# Designing a minibinder against Cystatin-11

Cystatin-11 is a mammalian protein of the cystatin family.

The target sequence used here is: MMARPWQTPQLLLAILVALVALTHQERRKTFMSVEEVPVSEPQVIATLQFVINDFNKKSDDKYNFRIVRVLKVWKQVTDHMEYHVNMEMRRTTCQKLETTNCMFQEGELYKQIECFYSVFVVPWFEKYKILNKNCTDG

The starting binder, 73 residues long, is: NLEKMQAEFEELMAKLMAMPGVNKQELTFDRAYFNYILQEEEEEDEEKRKEKEKELEELLEHMRKKLAKAEAQ

Here is the predicted structure of the unmutated complex.
Amino acid sequence: MMARPWQTPQLLLAILVALVALTHQERRKTFMSVEEVPVSEPQVIATLQFVINDFNKKSDDKYNFRIVRVLKVWKQVTDHMEYHVNMEMRRTTCQKLETTNCMFQEGELYKQIECFYSVFVVPWFEKYKILNKNCTDG
Amino acid sequence: NLEKMQAEFEELMAKLMAMPGVNKQELTFDRAYFNYILQEEEEEDEEKRKEKEKELEELLEHMRKKLAKAEAQ
Repeated sequence: MMARPWQTPQLLLAILVALVALTHQERRKTFMSVEEVPVSEPQVIATLQFVINDFNKKSDDKYNFRIVRVLKVWKQVTDHMEYHVNMEMRRTTCQKLETTNCMFQEGELYKQIECFYSVFVVPWFEKYKILNKNCTDG
Repeated sequence: NLEKMQAEFEELMAKLMAMPGVNKQELTFDRAYFNYILQEEEEEDEEKRKEKEKELEELLEHMRKKLAKAEAQ
């Protein structure tokens, strides 16, 4: 008794669907390595330091800002590494070359801003490039 | 010039990629950084152009040191 020939196409279709599903799942894991990371991660700390230094270097404000709160950080890895940070910063009593005893200003000179940065990071070379920056008065 | 720097980068990359014991993930990221700097728009500002060339030269020196270290092992 011969096997019915149409059953072979059904098996091939089921195998094809399973292969497509497996490759789709594998592709998602491979192409989208994006994860929220803790602020305590050493690379995050280094990236934040670069960002605030770059902000203050380019700022027209008389006083330096410092980070008050990190709202969210996430890491994106493809053929390179990107860190994305969302944070709040406040104006301090320190001017551009001052580094110690910087207190957050209050009263008339109070200012807080919220900034988002995307940063290209090469950790072993300690190089950083700002890809995107968006700051708003908060 | 940038063409000479790119030619050297590709030569160093080819040698390093062929060597055992070299971290290939780092080489992938080194290439991404090199390409990113090359793709930055060239401006009439001579200072920015010199900074771009300085960054590329620093990366080339870093890769020369990687190769020298790998060959010594």

The site on the target combines strand residues V77, M81, F120, V122, K127, K129 and L131, the loop from T78 to H80, and helical W124 and F125. It offers aromatic and aliphatic surface alongside positively charged lysines, and the binder faces it mainly with helices 2 and 3.

Every structure and binding effect described here is computed, not measured. Each step alters the binder and is compared with the reference, the best design so far, which at first is the starting sequence.

## Step 1: Y33V

Is Y33V deleterious to binding? Yes, it is predicted to be. Binder Y33, on helix 2, lies against target F120, V122, F125, K127 and K129. With valine there, the model finds no reliable placement for the binder, probably because so short a side chain cannot span the surface the ring covers.

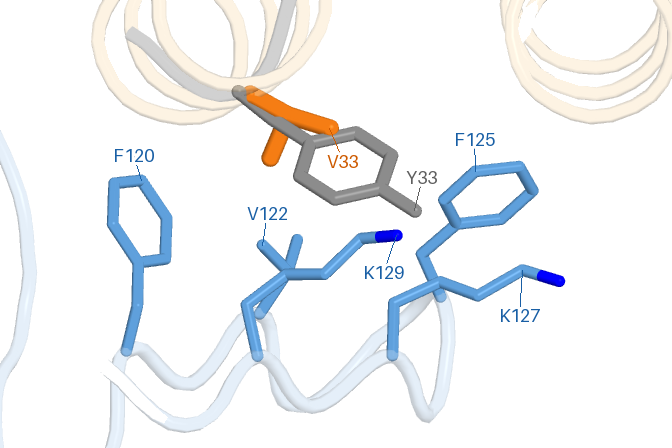
Y33V is overlaid on the reference pose beside target F120, V122, F125, K127 and K129, with the old side chain gray, the new one orange and target residues blue. Dashes in these pictures mark polar contacts in a single prediction; only those that persist from model to model count as bonds in the text.

## Step 2: E58V

Does E58V compromise binding? Yes, predicted binding is compromised. Binder E58, on helix 3, forms a salt bridge with target K127. Valine has no charge to offer the lysine, which may be why the variant's docking becomes uncertain.

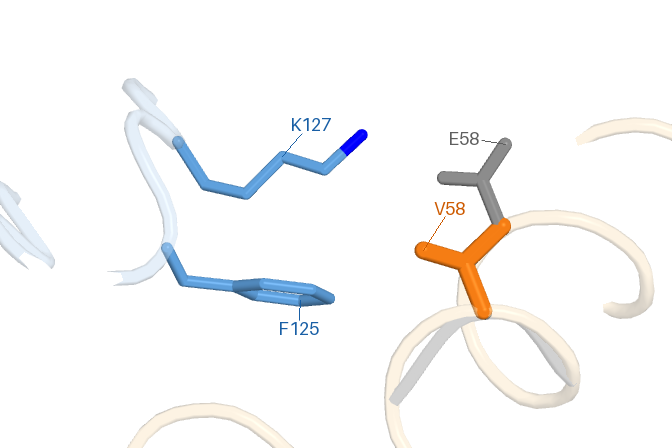
E58V is overlaid on the reference pose near target F125 and K127.

## Step 3: Y33I

Can the Y33I variant out-bind the reference? No, it is predicted to fall short. Isoleucine is larger than valine, yet again no convincing complex emerges. Hydrophobicity alone seems insufficient: the patch around target F120 and F125 may need the reach and flat face of tyrosine.

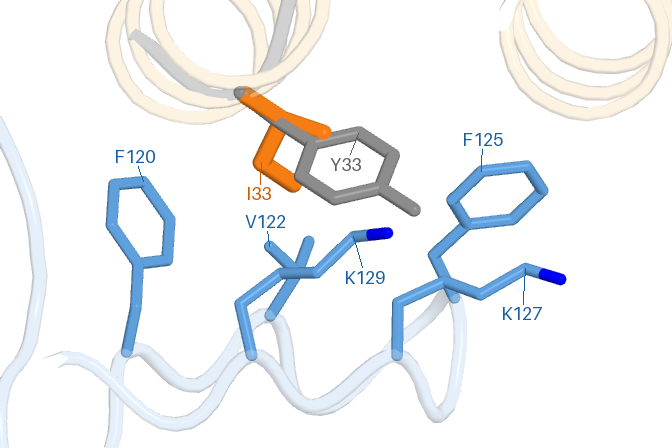
Y33I is superimposed on the reference pose with target F120, V122, F125, K127 and K129.

## Step 4: Y33D

Should Y33D go into an affinity-maturation round? No; it seems to undermine modelled binding. Target K127 and K129 might look like partners for an acid, but the variant has no dependable bound arrangement. Aspartate gives up the ring's packing and would put a charge near target F120, V122 and F125, a likely penalty.

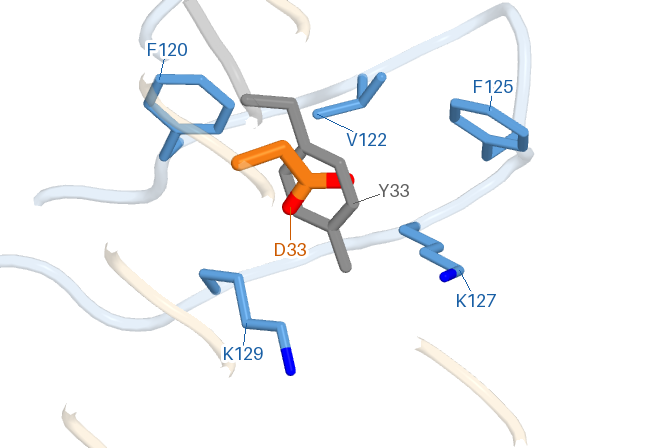
Y33D is shown with target F120, V122, F125, K127 and K129.

## Step 5: H62Y

Is H62Y deleterious to binding? No, it is predicted to be about neutral. At this helix 3 position, histidine and tyrosine both rest against target W124 and F125, so either ring appears to serve. Elsewhere, binder I37 picks up contact with target K129, while binder A32 loses target D79. The substitution is not kept.

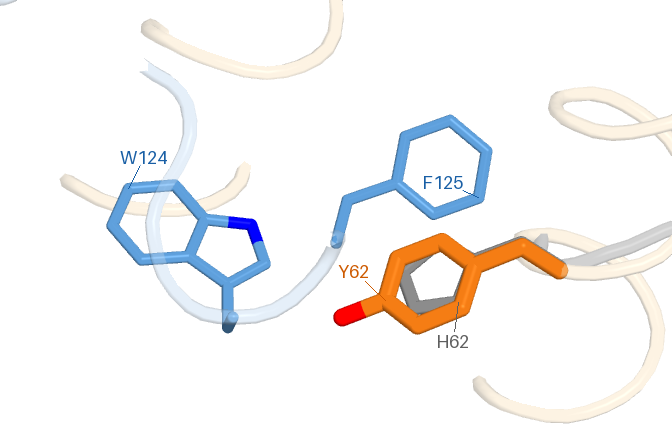
H62Y is shown beside target W124 and F125.

## Step 6: E40R

Does E40R compromise binding? Yes, in the model it does. Binder E40, in a loop, pairs with target K129 through a salt bridge, and the arginine variant cannot be placed with confidence. Reversing the charge plausibly turns attraction into repulsion.

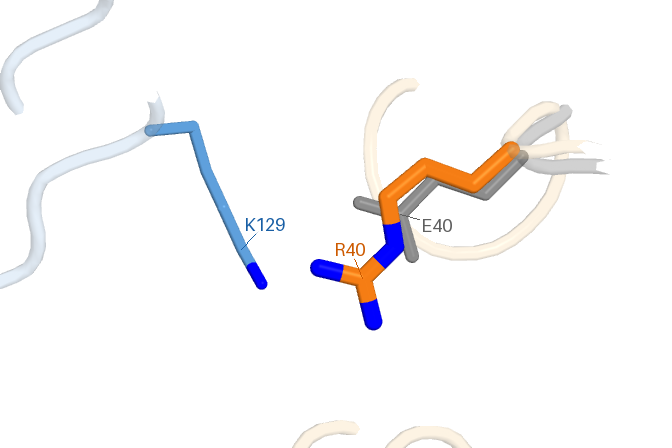
E40R is overlaid on the reference pose next to target K129.

## Step 7: A32N

Can the A32N variant out-bind the reference? No, the prediction is a tie. Binder A32, on helix 2, touches target D79. Asparagine keeps that contact and adds a hydrogen bond to the D79 backbone, but binder T28 loses its own contact with D79. Binder I37 also meets target K129. The gains and loss may offset one another, and alanine stays.

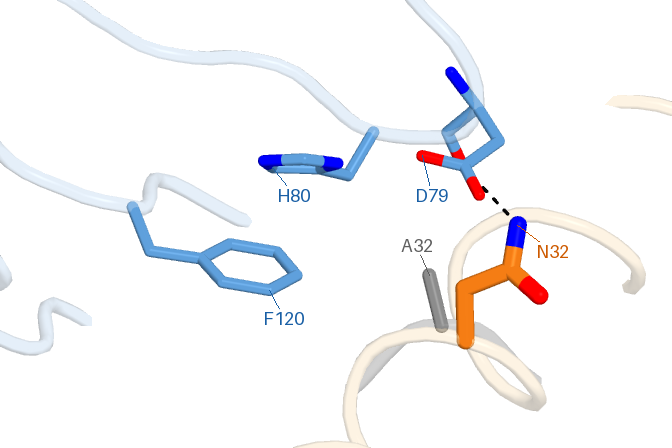
A32N is shown with target D79, H80 and F120.

## Step 8: D30W

Should D30W go into an affinity-maturation round? No; it appears to weaken computed binding. Binder D30, on helix 2, makes a hydrogen bond to target W124, whereas the variant has no well-defined docking. Tryptophan removes the accepting carboxylate and adds considerable bulk, and either change could be responsible.

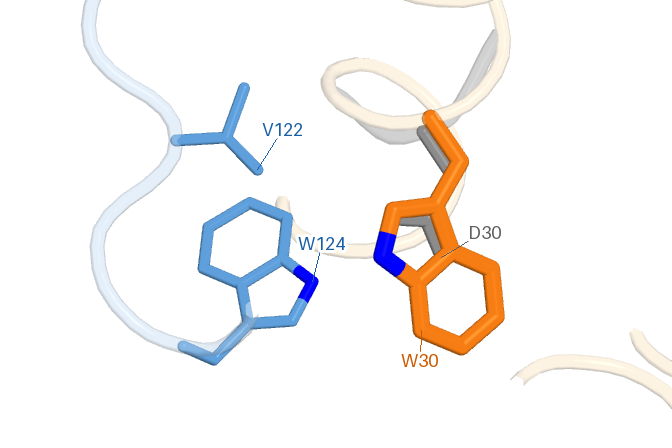
D30W is superimposed on the reference pose near target V122 and W124.

## Step 9: E26V/Y36D

Is E26V/Y36D deleterious to binding? Yes, the pair is predicted to be. On helix 2, binder E26 lies against target W124, and binder Y36 covers target F120, K129 and L131. With both replaced, the binder's position is unresolved. The shorter side chains may forfeit packing at either place, so neither substitution can be blamed alone.

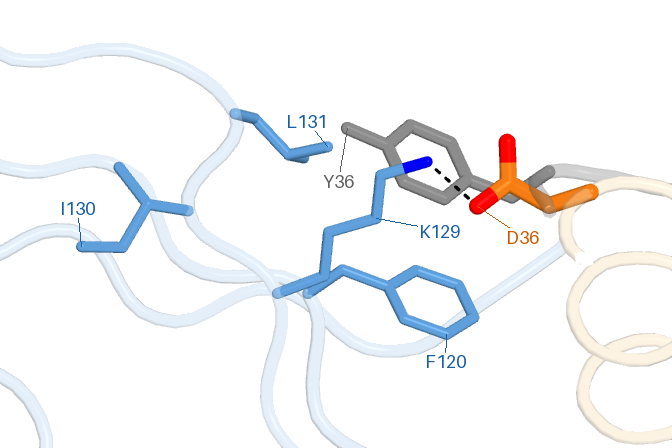
Y36D is shown with target F120, K129, I130 and L131.

## Step 10: D30E

Does D30E compromise binding? It doesn't; it strengthens predicted binding. Glutamate retains the hydrogen bond to target W124 and also leans on that residue. Its extra methylene probably lets the same acidic group reach its partner more comfortably. Binder I37 gains contact with target K129 too, although that also happens in the neutral steps 5 and 7. The D30E variant replaces the starting design as the reference.

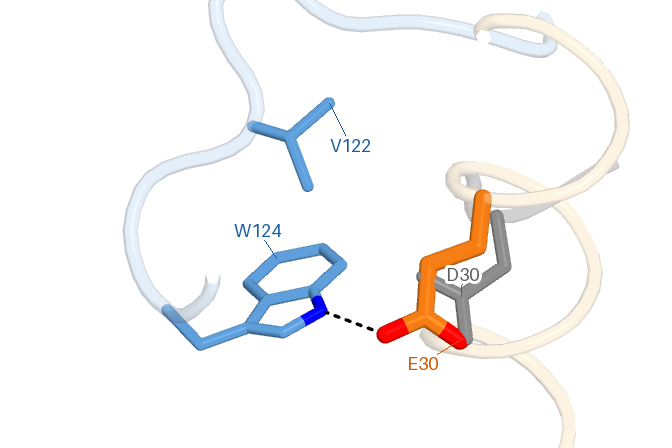
D30E is shown beside target V122 and W124.

## Step 11: E26Q

Can the E26Q variant out-bind the reference? No, the two come out about level in the model. Glutamine lies against target W124 as glutamate does, and binder E30 gains a contact with target F125. The negative charge at binder position 26 thus seems dispensable when length and polarity are preserved. The reference keeps E26.

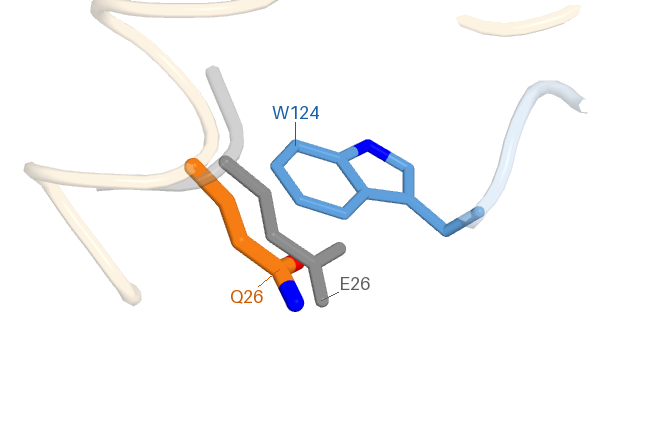
E26Q is shown next to target W124.

## Step 12: L59F

Should L59F go into an affinity-maturation round? No; it seems to undermine predicted binding severely. Binder L59, on helix 3, nestles against target F125. Pairing aromatic rings may sound attractive, but the variant yields no trustworthy complex. The larger, more rigid phenylalanine may not fit the space that leucine occupies.

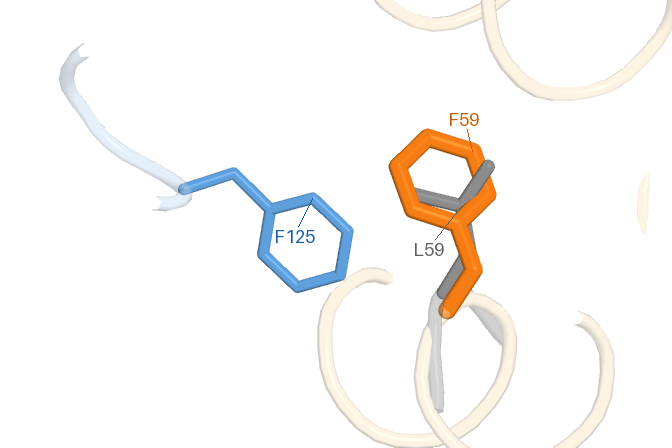
L59F is overlaid on the reference pose beside target F125.

## Step 13: I37Q/K66I

Is I37Q/K66I deleterious to binding? Yes, the predicted loss is large. Binder I37, on helix 2, rests against target K129, while binder K66, on helix 3, only grazes target W124. The variant cannot be docked reliably. Glutamine may spoil nonpolar packing along the lysine's carbon chain, or isoleucine may disturb helix 3, but the effects cannot be separated.

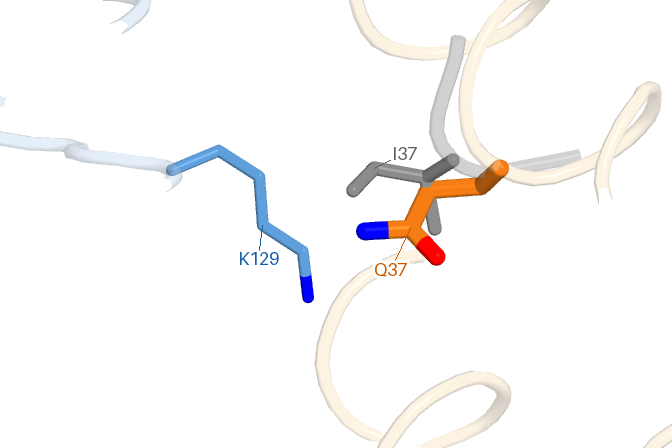
I37Q is superimposed on the reference pose near target K129.

## Step 14: Y36L

Does Y36L compromise binding? No, it is expected to strengthen it. Leucine touches target F120, K129 and L131, just as tyrosine does. Binder A32 now reaches target F120, although binder E55 loses its salt bridge with target K129. A more compact hydrophobic side chain may let helix 2 settle better against the strands. Y36L joins D30E in the reference.

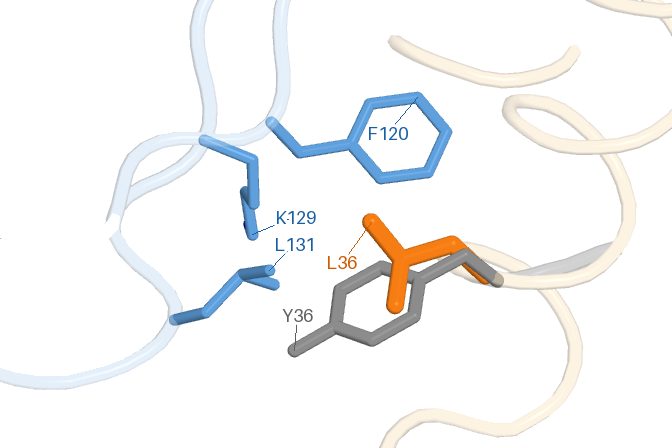
Y36L is shown with target F120, K129 and L131.

## Step 15: L36H

Can the L36H variant out-bind the reference? No, its computed binding falls short. Histidine keeps contact with target F120 but loses K129 and L131, and binder A32 parts from F120. The salt bridge from binder E55 to target K129 returns without rescuing the design. A polar ring appears to match this largely nonpolar patch less well than leucine.

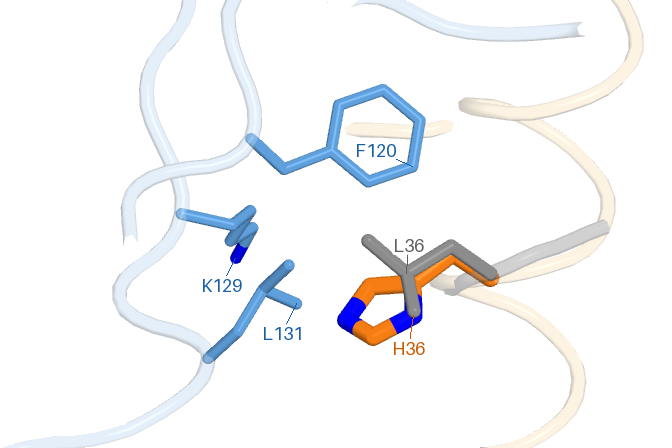
L36H is shown with target F120, K129 and L131.

## Step 16: E30R

Should E30R go into an affinity-maturation round? No; modelled binding seems to suffer greatly. Binder E30 both touches and hydrogen-bonds to target W124, and with arginine the binding geometry becomes uncertain. An arginine side chain cannot accept a hydrogen bond from the indole NH. Together with D30W and D30E, this suggests that the position needs an acceptor of suitable length.

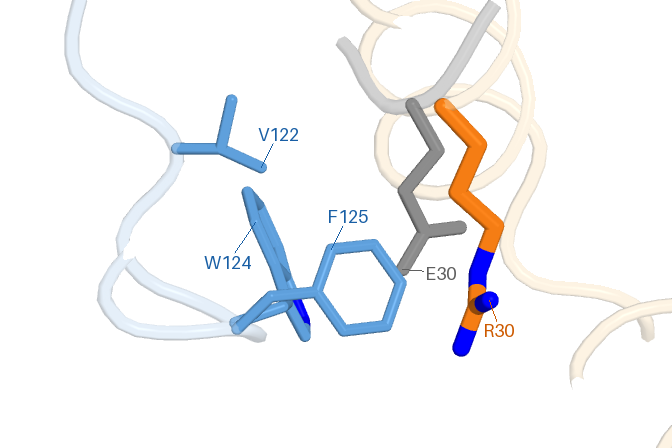
E30R is shown beside target V122, W124 and F125.

## Step 17: E26L

Is E26L deleterious to binding? Yes, strongly so in the prediction. Binder E26 lies against target W124, a seemingly good neighbor for leucine, yet no credible complex results. The contacts do not explain so large a loss. Since glutamine is tolerated, a polar or unbranched side chain may be needed, an idea also compatible with the pair containing E26V.

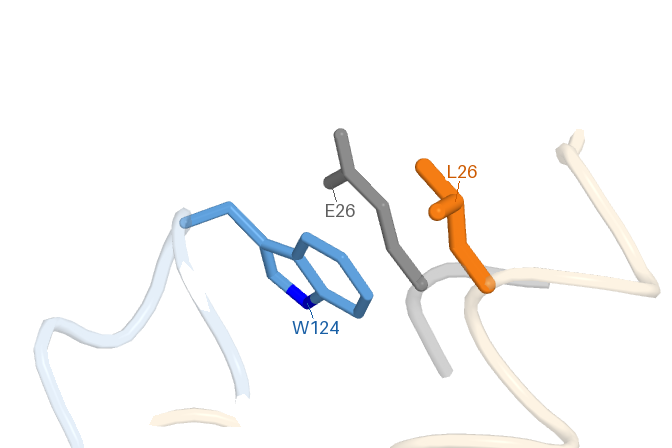
E26L is shown next to target W124.

## Step 18: E55D

Does E55D compromise binding? It doesn't; predicted binding improves. In the current reference, binder E55 on helix 3 forms a salt bridge with target K127. Aspartate pairs with target K129 instead. The shorter acid may distribute the binder's charges better between the lysines, since binder E58 already serves K127. E55D is carried forward with D30E and Y36L.

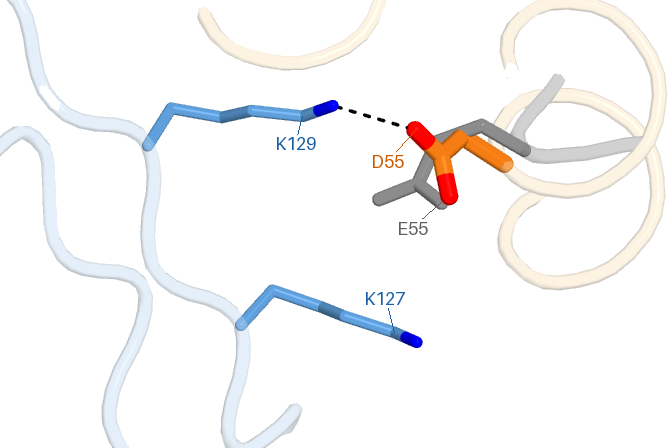
E55D is shown with target K127 and K129.

## Step 19: N23S/A32S

Can the N23S/A32S variant out-bind the reference? Yes, the model says it can. Binder S32 keeps alanine's contact with target F120 and adds a hydrogen bond to the backbone of target D79. Binder position 23, in a loop, makes no lasting target contact before or after. The new bond is a tempting explanation, but asparagine makes one in step 7 without a net gain, and N23S could act through the binder's own conformation. The credit belongs to the pair, and both are kept.

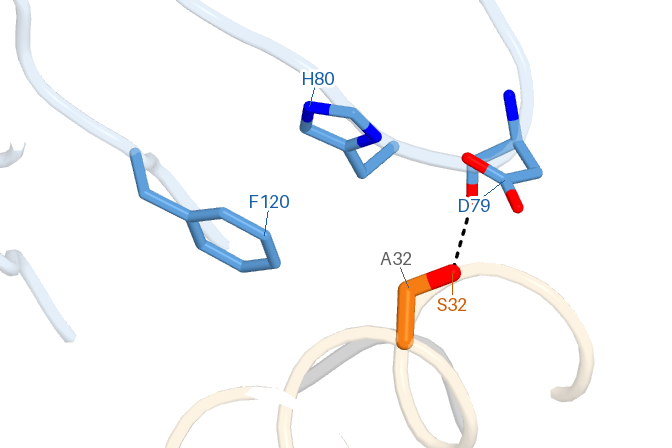
A32S is shown with target D79, H80 and F120.

## The resulting design

The best design overall carries N23S/D30E/A32S/Y36L/E55D. It is predicted to bind far better than the starting design, and its interface is modelled with confidence.

Its sequence is: NLEKMQAEFEELMAKLMAMPGVSKQELTFERSYFNLILQEEEEEDEEKRKEKEKDLEELLEHMRKKLAKAEAQ

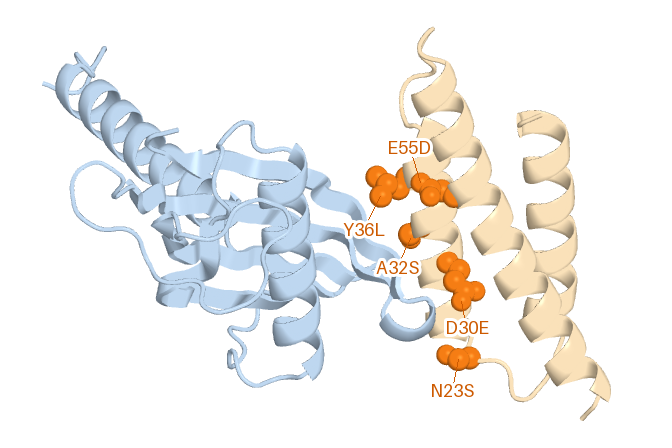
The whole final complex shows the target in pale blue and the binder in pale orange, with side chains that differ from the start as orange spheres.

## What this target wants from a binder

The predictions favor a hydrophobic center with closely fitted side chains. Binder Y33 spans target F120, V122, F125 and the neighboring lysines. Leucine is preferred at binder position 36, against target F120, K129 and L131, and at position 59, against target F125. Binder I37 adds packing on target K129, and position 62 accepts histidine or tyrosine. Binder T28 and F29 meet the region around target D79, though neither is varied here.

Around that center, the predictions favor specific polar partners. Near target W124, these are glutamate at binder position 30 and glutamate or glutamine at 26. Binder acids E40 and D55 face target K129, and binder E58 faces target K127. Serine at binder position 32 reaches the backbone of target D79 and is favored together with serine at 23.

The predictions argue against valine, isoleucine or aspartate at binder position 33, histidine at 36, phenylalanine at 59, leucine at 26, and the pairs E26V/Y36D and I37Q/K66I. They also disfavor trading the acids at 30, 40 and 58 for the positive or hydrophobic residues tried there. The single substitutions they reward preserve a position's acidic or hydrophobic character while adjusting its size.